Biochemist: The target is a DUF5615 domain-containing protein from Ekhidna, possibly just one domain of it: MTKCFLKVKFIIDENISPQVAVIFRSHGLHAYHINEMKSNKKQRVKDDQLRSLTIHKGYIIVTKDDDFVKSFVSRKIPEKLIFVYGLEQKESLLTRMEEVIPDLTPLLEKHDFIEINAHEVRFPFAD

The starting antibody Fv, numbered sequentially along each chain, is: VH: EVQLLESGGGLEQPGGSLRLSCVVSGFTIKNYLMNWVRQAPGKGLEWVAIIGLVGSNKYHADSVKGRFTISRDDSKNTLFLQMNNLRAEDTAVYYCTTLRPDDNDKLIEFWGQGTLVTVSS VL: DIVMTQSPLSLPVSPGEPASISCRSTQSLTSGGINFLDWYLQKPGQSPQLLIYLASNRASGVPDRFSGSGSGTYFTLKISRVEAEDFGVYYCVQFLGPPPTFGQGTKLEIK

Here is the predicted structure of the unmutated complex.
């Protein structure tokens, strides 16, 4: 039997470069930047709106906003989260995210919460 | 080929219990949200319950809250609905559903054929 | 709960004609520029199928003749030229927050 690849769905939060979604897609991941999901109106997306998408559409959130970490811990919303920090420059962010991509799907099968910074990938709630 | 197959429906008395199963093939449900939606005969659609990617979050419609429980067993690739204290208004075809991206970055939603639950005296 | 009201409830059309179905909500479904509304079709004797998600995005395999638009409390599904396989009952559903709620349905039927 040919191996079935798990296709996870990502939303890249507006505090992260939209180019991250492009890089994710170029490596076969299903990812949208939140701005790609908007209609013709320009508005800022609030955290509660992203949480609703995780509940009803099953998206995994990629964000720099630690409010998602707090709601993950307290409410398990979202149920899976990628938290990015310490990557202020666009070039270093894009390079680092591309570097991590081959590992993301296997890691998300084992972990609900992944932290990514310039030097490491961390699993703060792993046993 | 993805298939969702509901089972466990049937005739039951008010106050009785049923357990619905949805066995999925051609697709691994781990890390995908799963839903139950029902349709009373000749009526429209009604959302019943959602279970999250991991199963930590379960949400039920107010009409079934406290009586129905959604659950999942990812090792068996199966979604469940435990239905207790059944009422006549629970009579419906029950569908399981799940949503994922396709190879072209569009969303595709899979539905089972449904299983009929009839609650009558 | 957010109430969804569809119009018309029944829409007789001949193949080749356009069709337009509307859906109204008791609260705005637009938040952060995202429209929390989907459209479904249930063909006779079949399970429902997703047509349009987030008001305007066609689901996998849905032909270009289907389009969705709208914002706020008013949304429209249009079929540019109705084909034989398009007949059935169309539902809108909101998912701005739990619980999701469906409209009552619009039956698209052959004239």
């Amino acid at each position: 039997m040919t191996k079935c690849f798990l296709k996870v769905k990502f939303i890249i939060d507006e505090n992260i470069s939209p180019q991250v979604a492009v890089i994710f897609r170029s490596h076969g991941l299903h990812a949208y930047h939140i701005n790609e999901m908007k209609s013709n109106k320009k508005q800022r997306v609030k955290d509660d709106q992203l949480r609703s998408l995780t509940i009803h559409k099953g998206y995994i959130i990629v964000t720099k906003d630690d409010d998602f970490v707090k709601s993950f811990v307290s409410r398990k919303i979202p149920e899976k989260l990628i938290f990015v920090y310490g990557l202020e420059q666009k070039e270093s962010l894009l390079t680092r995210m591309e570097e991590v991509i081959p590992d993301l799907t296997p890691l998300l099968e084992k972990h609900d919460f992944i932290e990514i910074n310039a030097h490491e990938v961390r699993f703060p709630f792993a046993d | 080929e993805v298939q969702l197959l509901e089972s466990g429906g049937g005739l039951e008395q008010p106050g009785g219990s049923l357990r619905l199963s949805c066995v999925v093939s051609g697709f691994t449900i781990k890390n995908y949200l799963m839903n139950w939606v029902r349709q009373a005969p000749g009526k429209g659609l009604e959302w019943v319950a959602i279970i999250g990617l991991v199963g930590s979050n379960k949400y039920h419609a107010d009409s079934v809250k406290g009586r129905f429980t959604i659950s999942r067993d990812d090792s068996k690739n199966t979604l469940f609905l435990q239905m207790n204290n059944l009422r006549a208004e629970d009579t419906a075809v029950y569908y399981c559903t799940t949503l994922r991206p396709d190879d072209n970055d569009k969303l595709i939603e899979f539905w089972g054929q449904g299983t009929l639950v009839t609650v009558s005296s | 709960d957010i109430v969804m009201t569809q119009s018309p409830l029944s829409l007789p059309v001949s193949p080749g004609e356009p069709a337009s179905i509307s859906c109204r909500s008791t609260q705005s479904l637009t938040s952060g520029g995202i429209n929390f509304l989907d459209w479904y079709l249930q063909k006779p004797g079949q399970s429902p199928q997703l047509l349009i998600y987030l008001a305007s995005n066609r689901a996998s395999g849905v032909p270009d003749r289907f389009s969705g638009s709208g914002s706020g409390t008013y949304f429209t599904l249009k079929i540019s030229r109705v084909e034989a396989e398009d007949f059935g009952v169309y539902y809108c559903v909101q998912f701005l927050g739990p619980p999701p709620t469906f409209g009552q349905g619009t039956k698209l039927e052959i004239k």

Structural biologist: Every structure and binding effect here is predicted by computation rather than measured.

Biochemist: The first trial changes heavy tyrosine 32 to phenylalanine and light phenylalanine 95 to leucine. Tyr32 packs against target Leu6 and Lys7, hydrogen bonding to the latter's backbone. Phe95 lies against target His56 and Lys57, its backbone bonding to Ser52. Does complementarity improve?

Structural biologist: No, predicted binding worsens greatly, and no reliable pose emerges. Losing a hydroxyl or an aromatic ring could matter, but the effects cannot be separated.

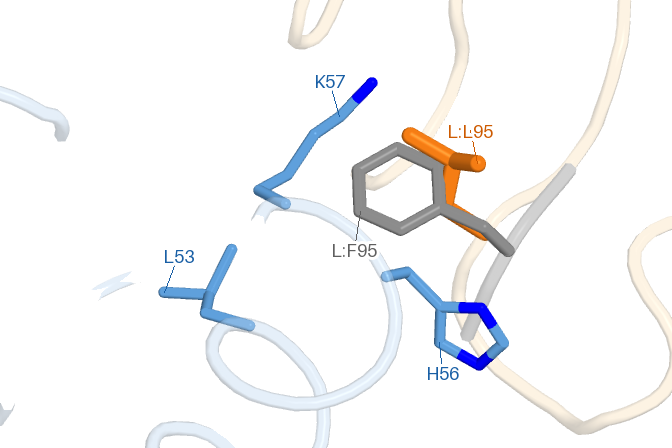
Light phenylalanine 95 to leucine, overlaid on the earlier pose near target Leu53, His56 and Lys57, with the old side chain gray, the new orange and the target blue. The close-ups each come from a single predicted structure, whose polar contacts are dashed; the text goes by what most predictions agree on, which may be fewer bonds.

Biochemist: Next come light glycine 32 to aspartate and light glycine 33 to threonine. Gly32 grazes target Lys38, Gln43 through Val45, and Gln49; Gly33 makes backbone hydrogen bonds with target Ser39 and Gln43. What would you expect?

Structural biologist: Probably much weaker binding. The model finds no convincing placement, perhaps because this loop needs glycine's small size or flexibility.

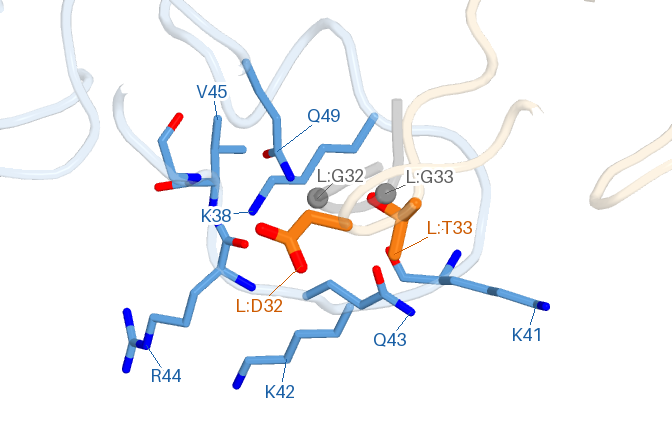
Light glycine 32 to aspartate and glycine 33 to threonine, overlaid on the earlier pose near target Lys38, Gln43 and Val45.

Biochemist: Heavy Ser56 rests against target Lys76 and Glu79, bonding to Glu79 through its backbone. Would serine 56 to asparagine mature affinity?

Structural biologist: No, predicted affinity stays flat. Asn56 loses the Glu79 packing, and heavy Asp105 stops packing against target Tyr32. The Lys76 contact and backbone bond survive, which may be enough.

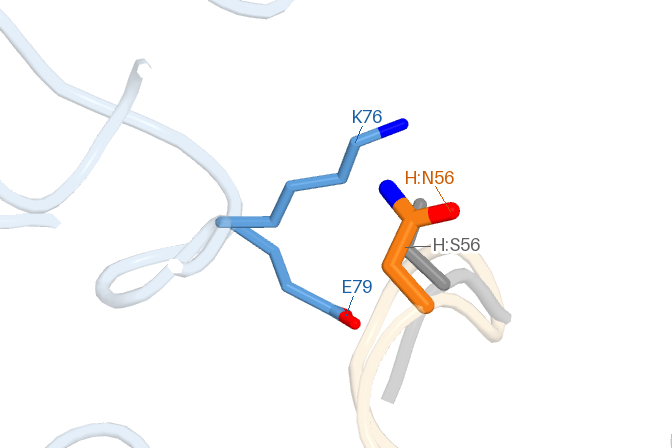
Heavy serine 56 to asparagine, beside target Lys76 and Glu79.

Biochemist: Light Leu96 only brushes target Ser52. How does leucine 96 to glycine fare against the running best?

Structural biologist: About equally in the prediction. Gly96 skims target Gln49, and heavy Asp105 again loses its packing on target Tyr32. The leucine apparently contributes little here.

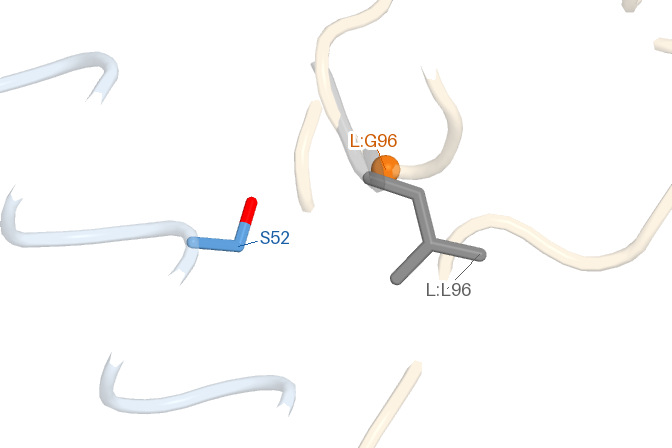
Light leucine 96 to glycine, beside target Ser52.

Biochemist: Is light glycine 33 to phenylalanine, at the backbone link to target Ser39 and Gln43, predicted to strengthen or weaken binding?

Structural biologist: To weaken it sharply, leaving no dependable pose. Such a close backbone approach probably leaves little room for a side chain.

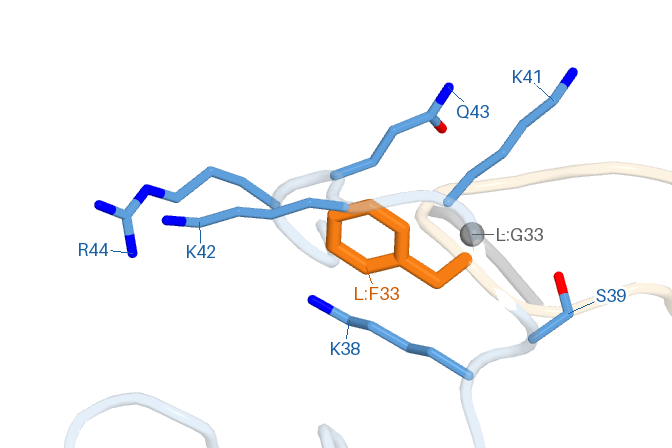
Light glycine 33 to phenylalanine, overlaid on the earlier pose near target Ser39 and Gln43.

Biochemist: Heavy Lys30 hydrogen bonds to the backbone of target Glu109, and light Gly32 skirts target Gln43 through Val45. Would heavy lysine 30 to isoleucine with light glycine 32 to isoleucine make binding worse or better?

Structural biologist: Much worse, as modelled, with the pose unresolved. One substitution removes a hydrogen bond donor and the other may crowd the light loop; either could be responsible.

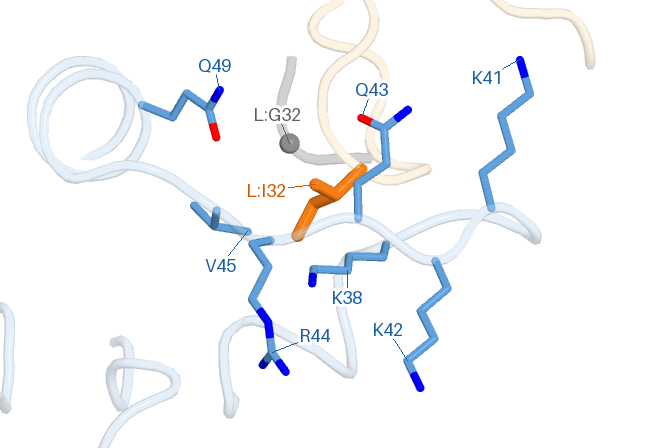
Light glycine 32 to isoleucine, overlaid on the earlier pose near target Gln43, Arg44 and Val45.

Biochemist: Heavy Gly55 just reaches target Glu79, and light Asn35 just reaches target Ser39. Do heavy glycine 55 to glutamine and light asparagine 35 to glycine improve the fit?

Structural biologist: No, computed binding worsens, and the pose is uncertain. Those faint contacts don't explain it, though loop shape might.

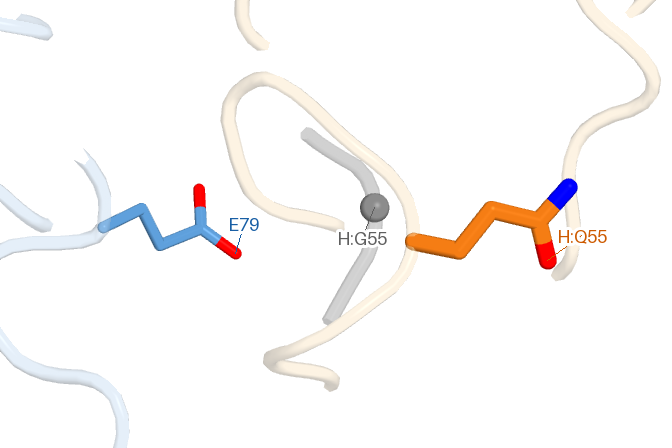
Heavy glycine 55 to glutamine, beside target Glu79.

Biochemist: Heavy Asn31 packs against and hydrogen bonds to target Lys80, while heavy Leu107 lies against target Lys9. What do you expect from asparagine 31 to arginine with leucine 107 to valine?

Structural biologist: Probably a large loss of binding; no trustworthy pose appears. Arginine may repel Lys80 and valine may fall short of Lys9, but neither is isolated.

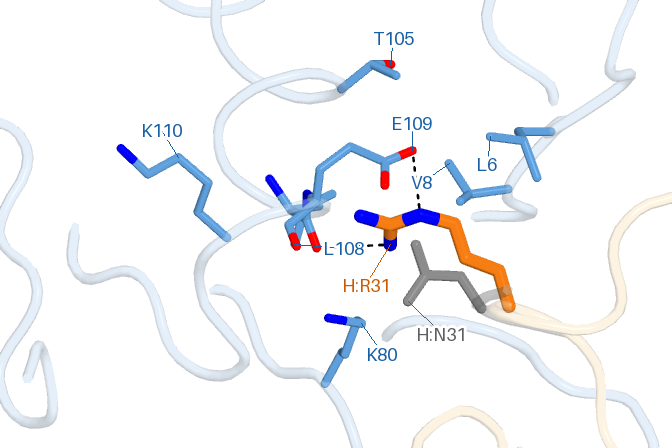
Heavy asparagine 31 to arginine, near target Leu6, Lys80 and Glu109.

Biochemist: Light Pro98 has no stable contact with the target. Would proline 98 to serine be affinity-maturing?

Structural biologist: Yes, predicted affinity rises, and this becomes the running best. Ser98 makes no lasting contact either, while heavy Tyr32 stops packing on target Leu6 and Lys7, and heavy Asp105 on target Tyr32. The contacts don't explain the gain; perhaps the loop relaxes without proline.

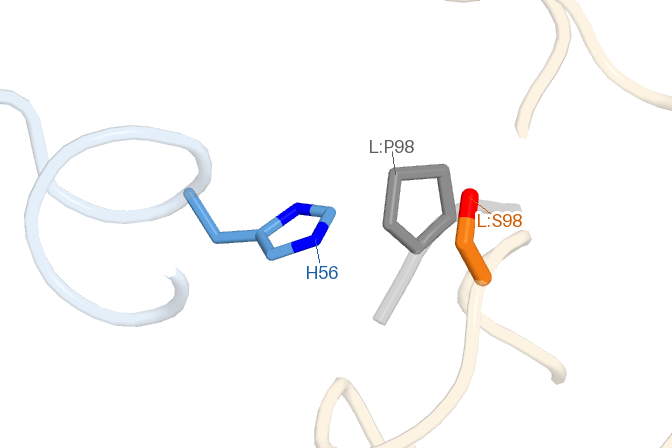
Light proline 98 to serine, near target His56.

Biochemist: Light Pro100 sits against target His56. How does proline 100 to leucine compare with the running best?

Structural biologist: It is predicted to fare about equally, so proline stays. Leucine covers the same histidine, suggesting that either nonpolar side chain serves.

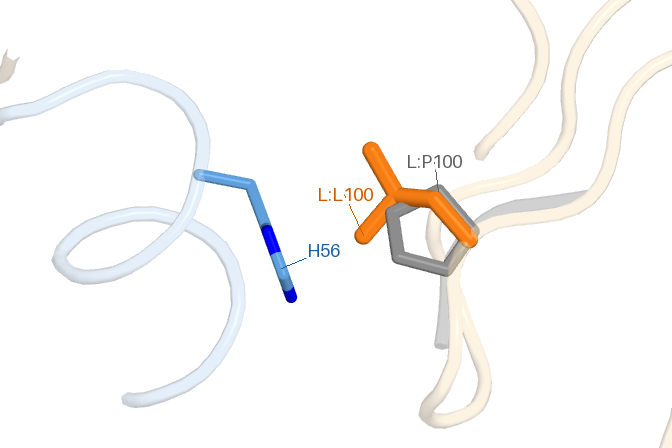
Light proline 100 to leucine, beside target His56.

Biochemist: Heavy Val54 packs against target Glu79 and Lys80, with a backbone bond to Glu79. Does valine 54 to glycine strengthen or weaken binding?

Structural biologist: It is predicted to weaken it. The backbone bond remains, but the packing goes, as does that of heavy Ser56 on Glu79. Valine probably helps by covering the hydrocarbon stems of those charged residues.

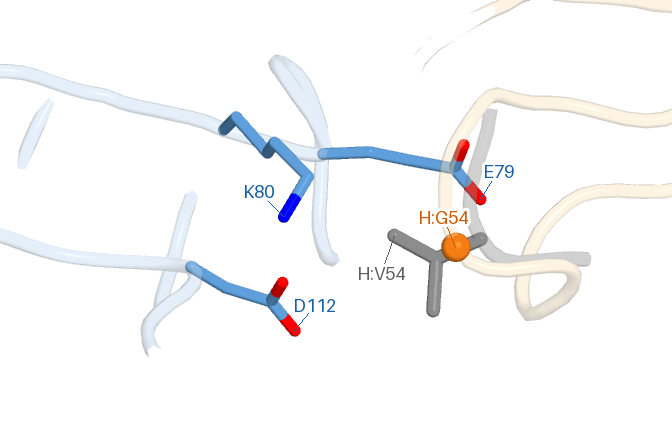
Heavy valine 54 to glycine, near target Glu79, Lys80 and Asp112.

Biochemist: Light Gly32 now grazes target Lys38, Asn40 and Gln43 through Val45. Would glycine 32 to phenylalanine be worse or better?

Structural biologist: Far worse in the model, with no settled pose. This substitution comes alone, so the position itself appears sensitive, probably to crowding or lost flexibility.

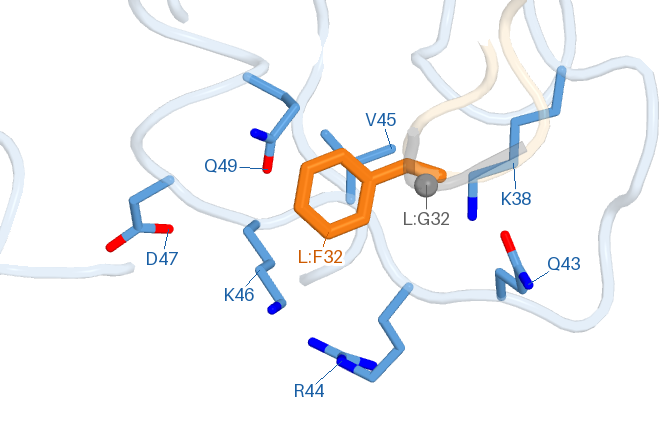
Light glycine 32 to phenylalanine, overlaid on the earlier pose near target Lys38, Gln43 and Val45.

Biochemist: In the running best, heavy Tyr32 only skims target Lys7 and Val8. Does tyrosine 32 to glycine improve complementarity?

Structural biologist: Yes, predicted binding improves, giving a new running best. Gly32 merely brushes target Leu6, but heavy Thr28 gains packing on target Phe5, and heavy Leu53 on target Lys80. Removing an underused ring may let these neighbors settle closer.

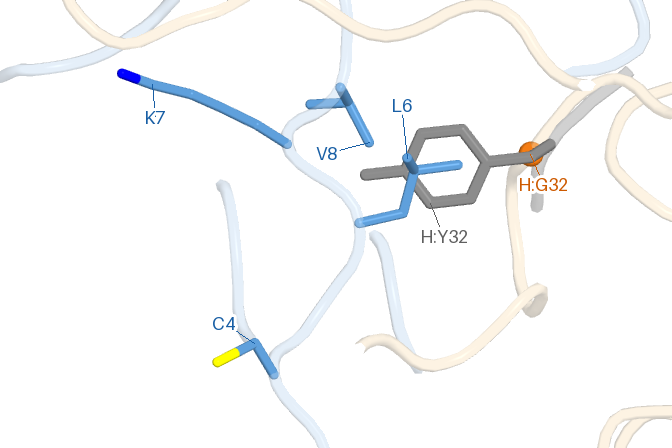
Heavy tyrosine 32 to glycine, near target Leu6, Lys7 and Val8.

Biochemist: What would you expect from light glycine 32 to leucine, where the glycine still grazes target Lys38, Asn40 and Gln43 through Val45?

Structural biologist: Probably much weaker binding. Leu32 packs along target Gln43 through Lys46, but light Ile34 loses target Val45, light Phe95 loses target Leu53, and heavy Thr28 loses target Phe5. Added bulk seems to displace more useful contacts, consistent with every other replacement of this glycine.

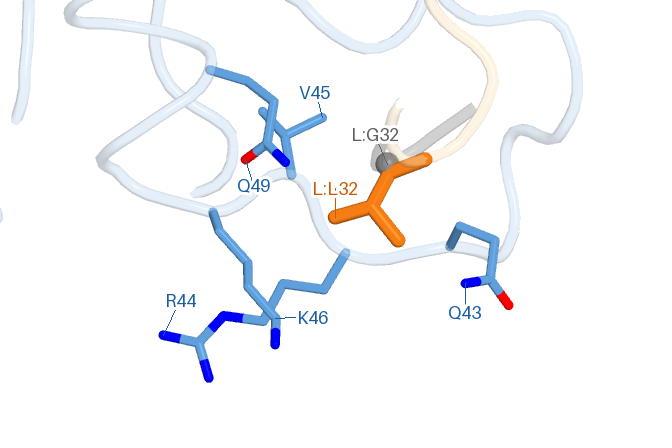
Light glycine 32 to leucine, beside target Gln43, Arg44, Val45 and Lys46.

Biochemist: Heavy Leu107 now lightly touches target Lys9 and Tyr59, and light Pro100 rests on target His56. Would heavy leucine 107 to phenylalanine with light proline 100 to leucine mature affinity?

Structural biologist: Yes, computed affinity increases, and both enter the running best. Phe107 packs against target Lys9, Lys57 and Tyr59, while Leu100 keeps His56. Heavy Asp105 gains a salt bridge and backbone bond to target Lys9, and heavy Pro101 trades target His30 for Val8. Heavy Leu99 loses its bond to Lys9, and heavy Thr28 leaves target Phe5.

Leu100 alone was neutral in an earlier background, so I suspect the phenylalanine, whose ring suits lysine stems and a tyrosine neighbor. It is never tried alone, however.

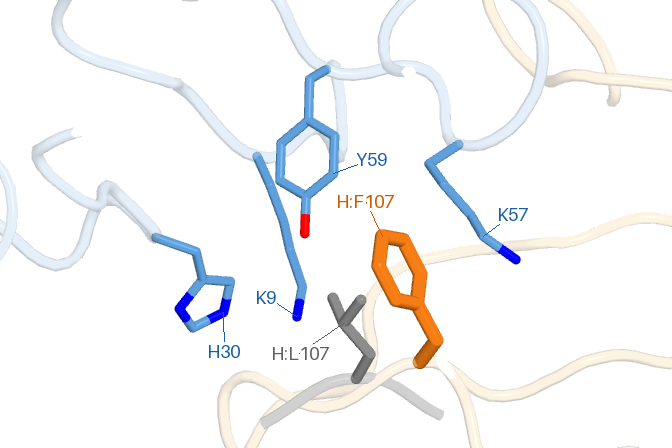
Heavy leucine 107 to phenylalanine, among target Lys9, His30, Lys57 and Tyr59.

Biochemist: Heavy Gly32 now has no consistent target contact. How does glycine 32 to tyrosine fare?

Structural biologist: About equally, by prediction, so glycine stays. Tyrosine regains packing on target Leu6 and the bond to target Lys7's backbone, while heavy Lys106 loses a backbone bond to target Lys9. These may cancel, and glycine's earlier advantage seems to depend on its surroundings.

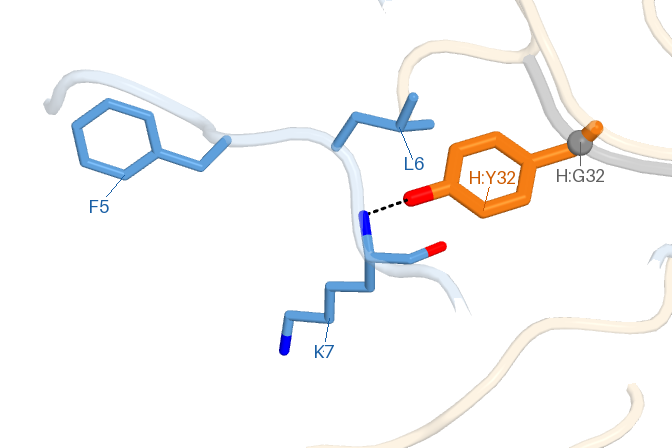
Heavy glycine 32 to tyrosine, near target Phe5, Leu6 and Lys7.

Biochemist: Which design is best overall?

Structural biologist: The one carrying heavy tyrosine 32 to glycine and leucine 107 to phenylalanine, with light proline 98 to serine and proline 100 to leucine. It has a confidently modelled interface and is predicted to bind far better than the start: VH: EVQLLESGGGLEQPGGSLRLSCVVSGFTIKNGLMNWVRQAPGKGLEWVAIIGLVGSNKYHADSVKGRFTISRDDSKNTLFLQMNNLRAEDTAVYYCTTLRPDDNDKFIEFWGQGTLVTVSS VL: DIVMTQSPLSLPVSPGEPASISCRSTQSLTSGGINFLDWYLQKPGQSPQLLIYLASNRASGVPDRFSGSGSGTYFTLKISRVEAEDFGVYYCVQFLGSPLTFGQGTKLEIK

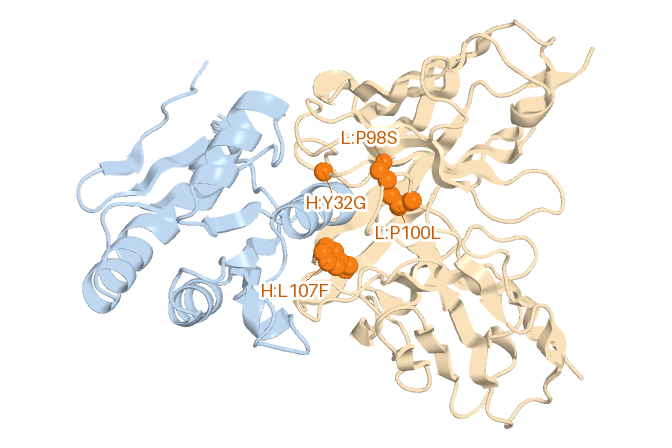
The whole final complex, with the target pale blue, the binder pale orange and side chains differing from the start as orange spheres.

Biochemist: So what does this target want from a binder?

Structural biologist: The predictions favor nonpolar cover for its lysine stems, with acidic partners for their tips. Heavy Phe107 lies against target Lys9, Lys57 and Tyr59, while heavy Asp103, heavy Asp105 and light Asp38 pair with target Lys7, Lys9 and Lys57, respectively. Heavy Leu33 and light Phe36, Phe95 and Leu100 together cover the target helix around Leu53 and His56, though many of these roles rest on modelled contacts alone. Target Glu79 takes backbone bonds from the heavy loop spanning Leu53 to Asn57, with valine favored over glycine at heavy 54.

Serine is favored over proline at light 98, while heavy 56, light 96 and light 100 tolerate the alternatives tried, and heavy 32 depends on context. Above all, the predictions favor keeping glycine at light 32 and 33: avoid adding side chains there, even ones that make new contacts.